Researcher: The target is the cryptic POLO box 1 (CPB1) domain of the Xenopus laevis kinase PLK4.

Target sequence: TLRSIISPLNAERLKPIRQKTKNAVVSILESGEVCMEFLKEQNSQERVKEVLRISCDGNLIYVYHPNEGKGFPLVDRPPSPPENRLSYTFDSLPEKYWKKYQYAAKFIKLVRSK

Starting nanobody, numbered sequentially: QVQLVETGGGLVQPGGSLRLSCTASGFRIILSEMHWVRQAPGKGLEWLSGIEPIDGETFYADSVKGRFTISRDNAKNTLYLQMNSLQPDDTAVYFCAKSRIGSGRRSSFYWGQGTQVTVSS

In silico complex, binder last:
């Protein structure tokens, strides 16, 4: 399981931040949630195609694909979760999302270290 | 407030080497997408190299691949550009840049003041 590799991330008491990478935007939201917005270039614009939205204690994960998979323009905040979002716990997160979660966890550890 | 200060420019002969430094304040380099760009006399800006936050994956323009190396020292909060095999066409003002998120795809950057590199034959 993912638990055999890492512990759930914890964003408690961290200040909001929003950071661009080549393929994603990684954020700590004012709600305390940790968010990854995965990007694809479409028509010379980067669009948000997949979002992982992770609770502050790292145990609840929403996964969704904005605008029914067509993507959403990159703006100052992540797209809101739709009613048809996928919902997982840390212990039930499918393996295809483990590397993405681990990246978020690494980001949180680096933010907290300073 | 974000501040970037480039140093290490100067006059160098063709085939020579130079290492540029960019000291950052107001943010942590390890958490940022950082770039080097240059502007030759009378020309527009040319993107040279970038380094991703966290894992530090590096990228290069074809014009400098194999000659230039981007790196960072997270403890000193400093970005570097090692430039080897310099040629007169490399003469330019070199800028350190930090990405910031704009609306849509319109990237915007925080810039340093730049450092002059002159390669004279």
């Amino acid at each position: 399981t993912l638990r055999s590799i890492i512990s759930p991330l914890n964003a408690e008491r961290l200040k909001p931040i929003r950071q661009k990478t080549k393929n994603a935007v990684v954020s700590i939201l004012e709600s305390g949630e940790v968010c990854m917005e995965f990007l694809k270039e479409q028509n010379s614009q980067e669009r948000v195609k997949e979002v992982l939205r992770i609770s502050c204690d790292g145990n609840l994960i929403y996964v969704y694909h904005p605008n029914e998979g067509k993507g959403f323009p990159l703006v100052d905040r992540p797209p809101s979760p739709p009613e048809n979002r996928l919902s997982y716990t840390f212990d039930s997160l499918p393996e295809k999302y483990w590397k993405k979660y681990q990246y978020a966890a690494k980001f949180i550890k680096l933010v907290r270290s300073k | 407030q974000v501040q970037l200060v480039e140093t290490g420019g100067g006059l160098v002969q063709p085939g020579g080497s130079l290492r540029l430094s960019c000291t950052a304040s107001g943010f942590r380099i390890i958490l940022s997408e950082m770039h080097w760009v240059r502007q030759a006399p009378g020309k527009g800006l040319e993107w040279l190299s970038g380094i991703e936050p966290i894992d530090g994956e590096t990228f290069y323009a074809d014009s400098v691949k194999g000659r230039f190396t981007i790196s960072r020292d997270n403890a000193k909060n400093t970005l570097y550009l090692q430039m080897n095999s310099l040629q007169p066409d490399d003469t330019a003002v070199y800028f350190c840049a930090k990405s910031r998120i704009g609306s849509g795809r319109r990237s915007s950057f925080y810039w340093g003041q730049g450092t002059q590199v002159t390669v004279s034959s």

Modeller: All structures and effects on binding here are predicted by a model, not measured in a laboratory.

Researcher: If S32Y goes into the binder, is the complex more or less stable?

Modeller: Far less stable, by prediction. S32, in CDR1, only grazes target Q19, and with tyrosine the binder has no reliable placement. There may be no room for a ring, so the starting design remains the baseline.

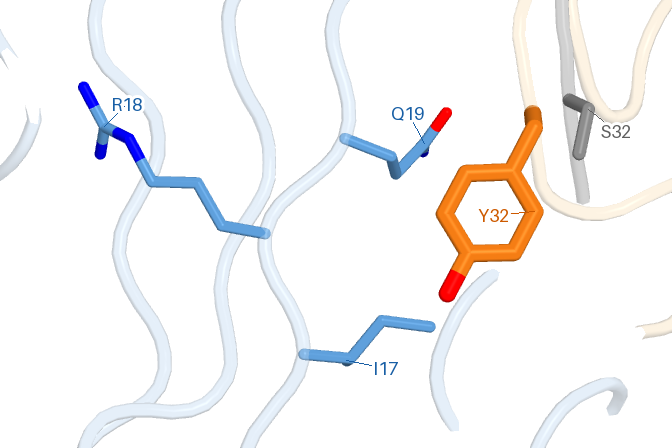
S32Y near target I17, R18 and Q19, with the old side chain gray, the new one orange and target residues blue. In every panel, a dashed line is a polar contact in that particular model; the description keeps to bonds found in a majority of the models.

Researcher: Is I30V/I54V/G102S worth it?

Modeller: Probably, yes. A gain in binding is predicted, making this the baseline. V30 still rests on target L110, and V54, in CDR2, on the helical target residues Y103, K106, F107 and L110. S102, in CDR3, brushes target L74 as glycine does, while binder L31 gains contact with target L110. Smaller hydrophobic side chains may let the loops settle against the helix, though no single replacement can be credited.

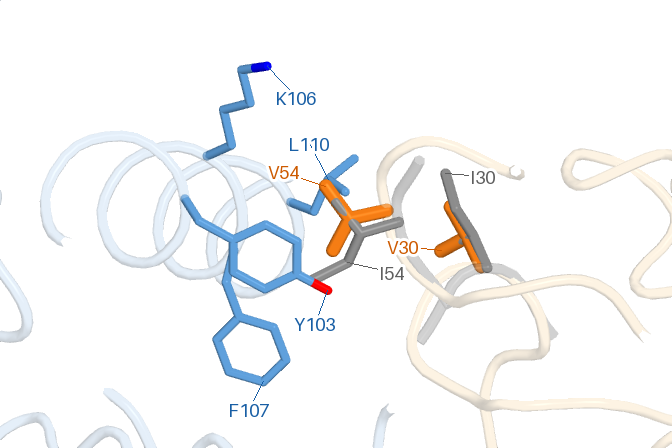
I54V and I30V with target Y103, K106, F107 and L110.

Researcher: Say we introduce E33V/E52K. Gain, loss or no real change?

Modeller: A large predicted loss. In the baseline, both glutamates lie against target T21 and hydrogen-bond to the backbone of target K22; the variant finds no convincing binding position. Losing those bonds, or putting a positive charge beside that lysine, could be responsible.

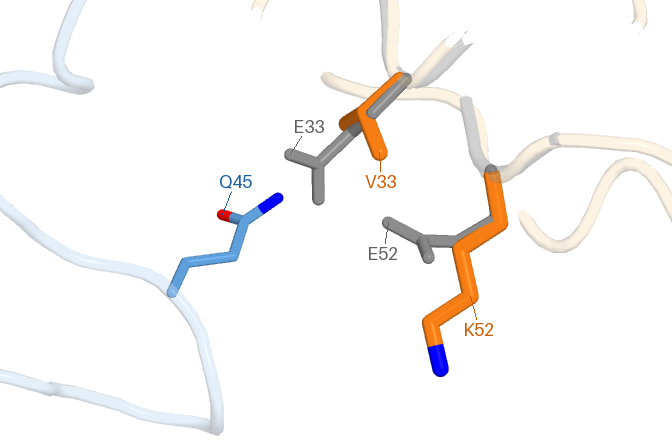
E33V/E52K with target Q45, the old binder overlaid on the new pose.

Researcher: Is the interaction likely to be reinforced by S103H/G104A?

Modeller: No, it is predicted to weaken. Binder S103 contacts target D76, whereas histidine has no consistent partner. G104 skims target L74 and V75, while alanine meets target Q45. Binder L31 also loses target L110, and binder E33 loses target T21 and K22, suggesting a shift that spreads beyond CDR3.

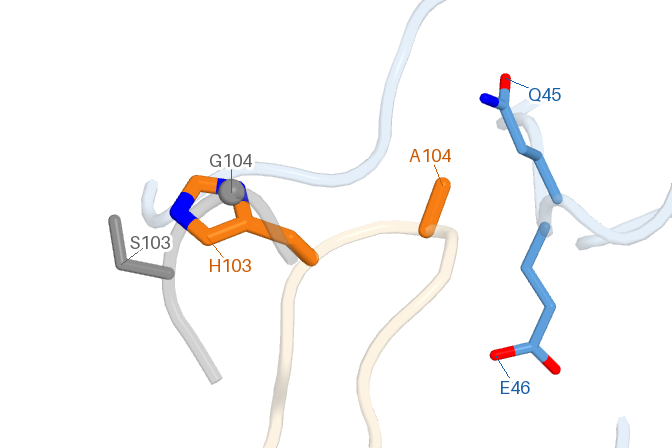
S103H/G104A with target Q45 and E46, the old binder overlaid on the new pose.

Researcher: Does S32H/P53H improve binding?

Modeller: No, a large regression is predicted. Binder S32 lies near target Q19 and binder P53 sits against target T21, but with two histidines no dependable complex emerges. Crowding at position 32 would fit the tyrosine result, although removing proline could also reshape CDR2.

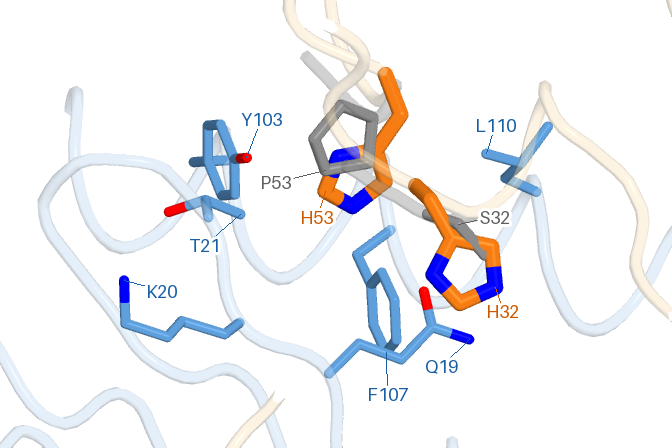
S32H/P53H with target Q19, K20, T21, Y103, F107 and L110.

Researcher: Does L31Y/S32L favour or disfavour binding?

Modeller: It strongly disfavours predicted binding. Binder L31 nestles against target F107, L110 and V111, and its backbone hydrogen-bonds to target Q19. The variant cannot be placed with confidence. Both side chains grow, perhaps beyond what this stretch can accommodate.

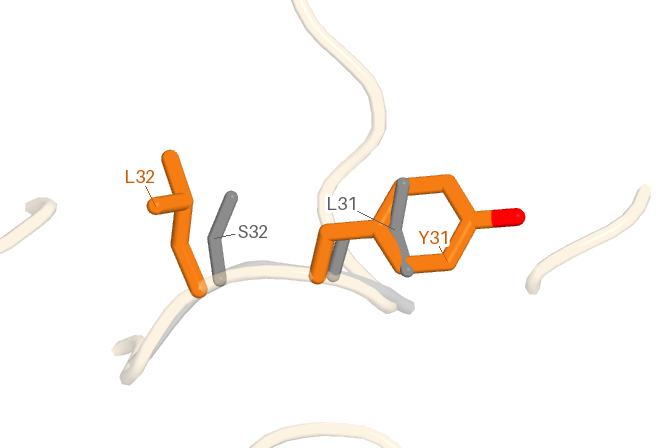
L31Y/S32L, the old binder overlaid on the new pose, with no target residue close enough to draw.

Researcher: With L31I/S103D, would the complex be more or less stable?

Modeller: Less stable, as modelled. I31 keeps target F107 and V111 but loses target L110 and the backbone bond to target Q19, possibly because isoleucine branches closer to the main chain. D103 leaves target D76, perhaps through charge repulsion, and only skims target Q45 and L74. New hydrogen bonds to target Q19 and E46 form elsewhere but apparently do not compensate.

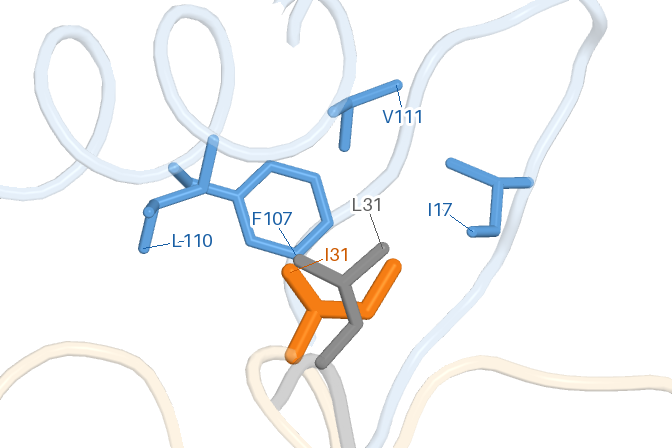
L31I with target I17, F107, L110 and V111.

Researcher: Would E33L/R105G be worthwhile?

Modeller: Probably, yes. A large gain is predicted, and this becomes the baseline. L33 gives up glutamate's bond to the target K22 backbone and lies against target K20 and T21, whose carbon-rich portions plausibly suit leucine. R105 has no stable partner, whereas G105 forms a main-chain hydrogen bond with target L74, perhaps helped by glycine's flexibility. Either replacement, or both, could account for the gain.

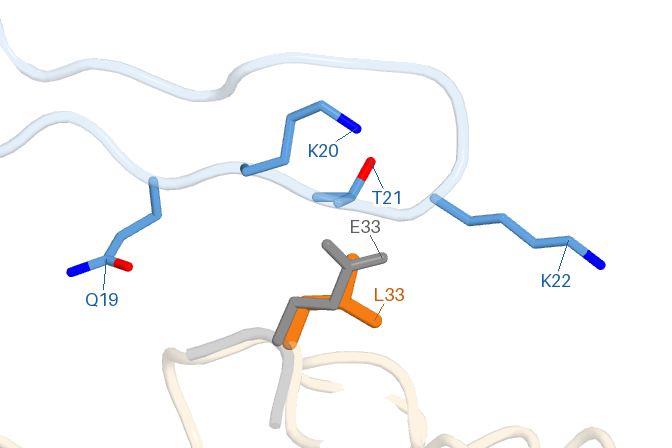
E33L with target Q19, K20, T21 and K22.

Researcher: Suppose we make L33G/E52D/I101V. Gain, loss or no real change?

Modeller: A large computed loss, with no trustworthy pose. Glycine removes the side chain covering target K20 and T21. Aspartate shortens the one reaching the target K22 backbone, and valine trims the one against target R18, K20, V25 and L74. This step cannot separate their effects.

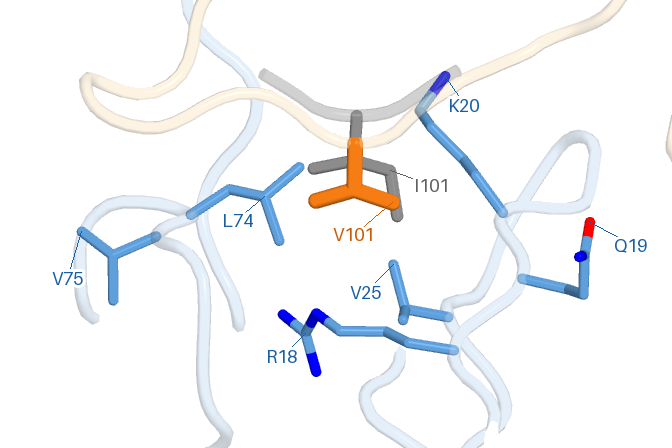
I101V with target R18, Q19, K20, V25, L74 and V75.

Researcher: Is R28T/D55W likely to reinforce the interaction?

Modeller: No, it is expected to undermine it. Binder R28 hydrogen-bonds to the backbone of target L110 and S113, while threonine merely leans on target K114. Binder D55 forms a salt bridge with target K106; tryptophan lies against target Y103 and K106 without pairing charges. The added packing seems a poor exchange for those polar bonds.

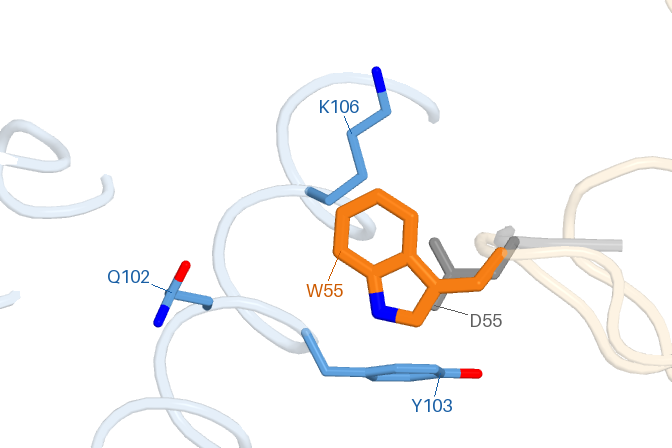
D55W with target Q102, Y103 and K106.

Researcher: Does D55I/F59Y represent an improvement?

Modeller: No, a predicted regression. I55 touches target Y103 but gives up the salt bridge to target K106, while either ring at binder position 59 rests on target K22. Other contacts shift too, but the missing bridge is a plausible cause shared with the previous step.

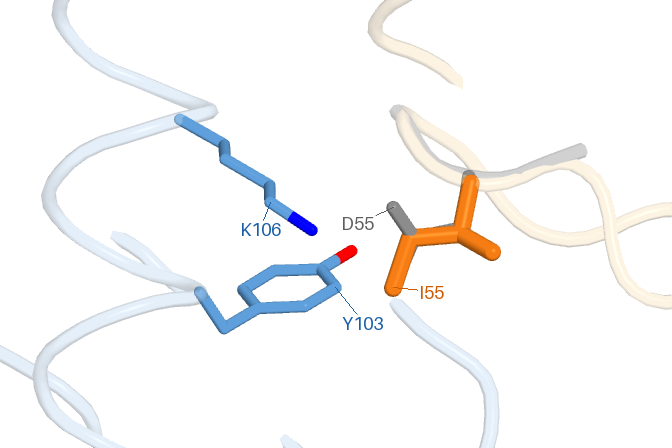
D55I with target Y103 and K106.

Researcher: Comment on whether P53I/G105P favours or disfavours binding.

Modeller: It disfavours binding in the model. Binder P53 contacts target T21 and bonds through its backbone to target Y103; isoleucine meets target F107 instead. P105, lacking a backbone NH, touches target Q45 in place of glycine's bond with target L74. Binder R28 and V30 also slip from target L110 toward K114, so altered loop shapes may be displacing the binder.

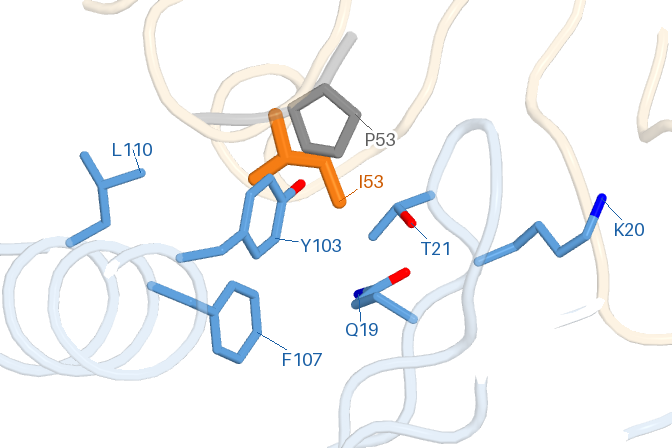
P53I with target Q19, K20, T21, Y103, F107 and L110.

Researcher: If S103T goes in, is the complex more or less stable?

Modeller: About equally stable, by prediction, so the baseline stands. Serine now hardly reaches target D76, and threonine makes no lasting contact, suggesting little is at stake in this small change.

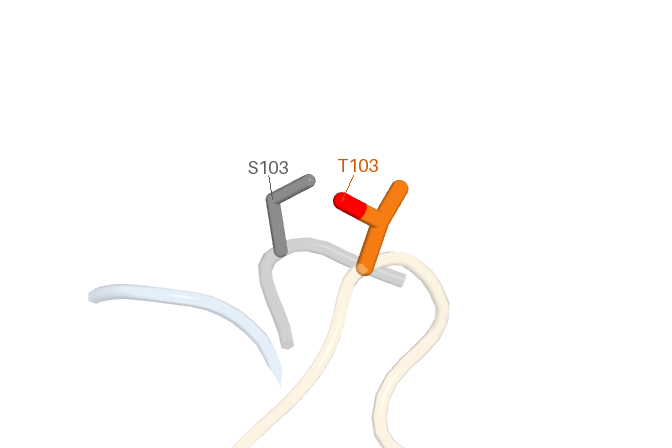
S103T, with no target residue near enough to draw.

Researcher: What about S107R? Worth it?

Modeller: Probably, yes. A slight gain is predicted, and it joins the baseline. Serine only brushes target E46, whereas the longer, positive arginine lies along it and forms salt bridges with target E41 and E46. That charge pairing probably helps. Meanwhile, binder G105 switches its main-chain bond from target L74 to E46, and binder I101 gains target Q19.

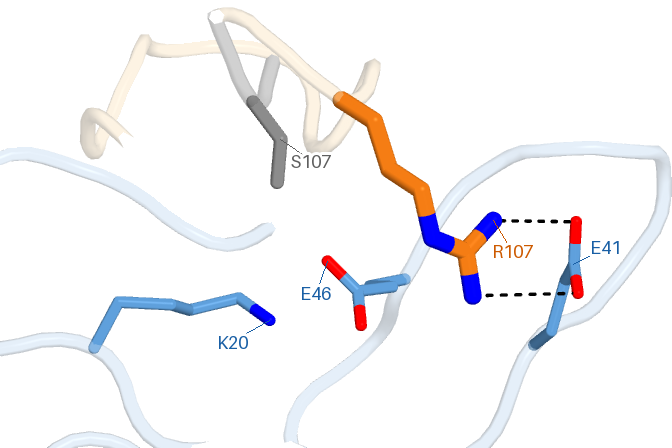
S107R with target K20, E41 and E46.

Researcher: Say we engineer in I101V/S103T. Gain, loss or no real change?

Modeller: A slight predicted gain, and both are carried forward. V101 keeps isoleucine's contacts with target R18, Q19, K20, V25 and L74. T103, like serine, stays at the fringe of target L74 and V75, and also grazes target D76. Binder K98 gains a hydrogen bond to target Q19. The neutral S103T result hints that valine matters more, but it comes from a different baseline.

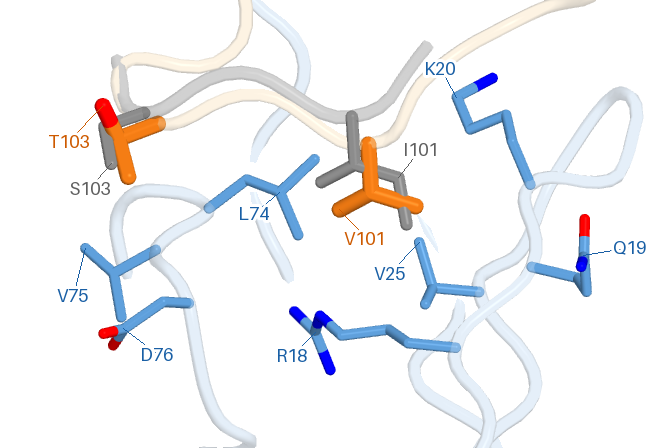
I101V/S103T with target R18, Q19, K20, V25, L74, V75 and D76.

Researcher: Would V101L reinforce the interaction?

Modeller: No, weaker binding is predicted. Leucine retains target R18, Q19, K20 and V25 but loses target L74, and binder K98 loses its bond to target Q19. This site may prefer the beta-branched shape that valine and isoleucine share.

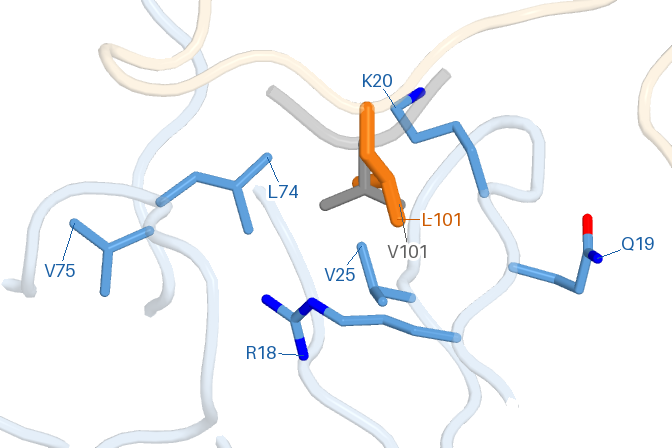
V101L with target R18, Q19, K20, V25, L74 and V75.

Researcher: Is R28L/R100E/G104I an improvement?

Modeller: No, a computed regression. L28 touches target K114 but cannot reproduce arginine's hydrogen bonds to the backbone of target L110, S113 and K114. E100 still only skims target K20, and I104 keeps the main-chain bond with target L74. Bonds from binder K98 to target Q19 and binder G105 to target E46 also disappear, so the cost may be shared.

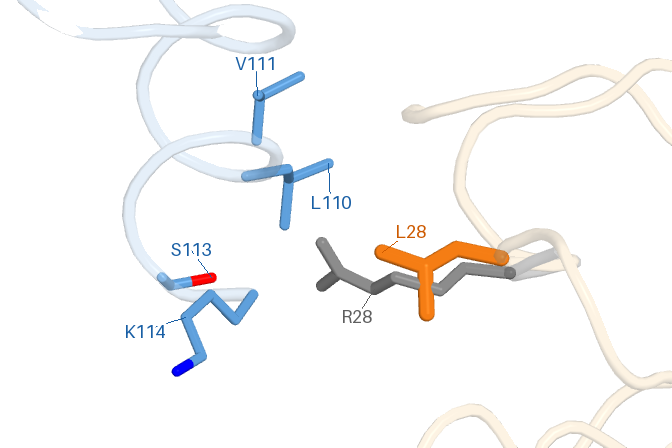
R28L with target L110, V111, S113 and K114.

Researcher: Does R28I/R107Y favour or disfavour binding?

Modeller: It is predicted to disfavour it. I28 likewise trades arginine's bonds for contact with target K114. Y107 hydrogen-bonds to target E41 and rests on target E46 but, being neutral, forms no salt bridges. Both lost arginines may contribute.

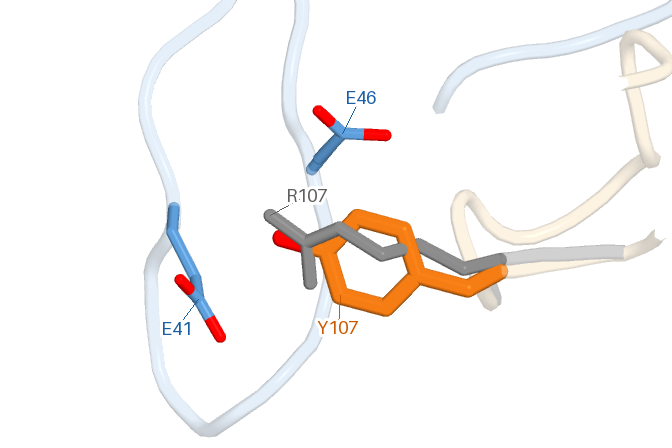
R107Y with target E41 and E46.

Researcher: Which design comes out best overall?

Modeller: The one carrying I30V/E33L/I54V/I101V/G102S/S103T/R105G/S107R. Its interface is confidently modelled, and it is predicted to bind far better than the start.

Its sequence: QVQLVETGGGLVQPGGSLRLSCTASGFRIVLSLMHWVRQAPGKGLEWLSGIEPVDGETFYADSVKGRFTISRDNAKNTLYLQMNSLQPDDTAVYFCAKSRVSTGGRRSFYWGQGTQVTVSS

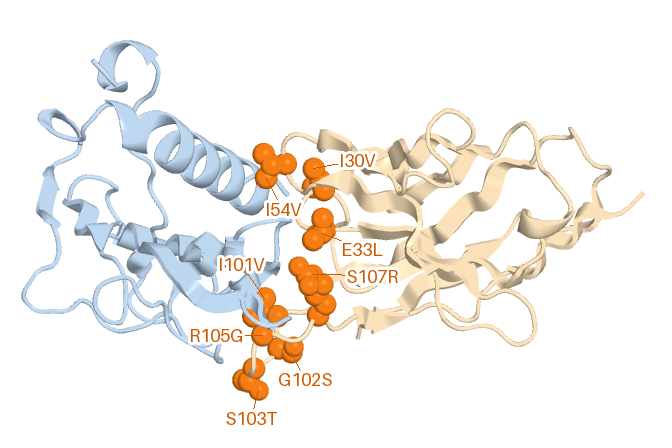
The whole final complex, target pale blue and binder pale orange, with side chains that differ from the start as orange spheres.

Researcher: What does this target want from a binder?

Modeller: The predictions favour modest hydrophobic side chains: binder V30, L31 and V54 against the target helix around F107 and L110, binder L33 against target K20 and T21, and binder V101 against the target strands at R18 to K20 and V25.

Around these, they favour binder R28 bonding to the target backbone at the helix end, binder E52 bonding to the target K22 backbone, and charge pairs between binder D55 and target K106 and between binder R107 and target E41 and E46. Binder P53, G104 and G105 supply backbone hydrogen bonds.

They argue against bulk at binder position 32, leucine at 101, and exchanging the charged anchors at 28, 55 and 107 for neutral packing. Most replacements come in combination, so the clearest evidence is for small S32, positive R107 and beta-branched V101.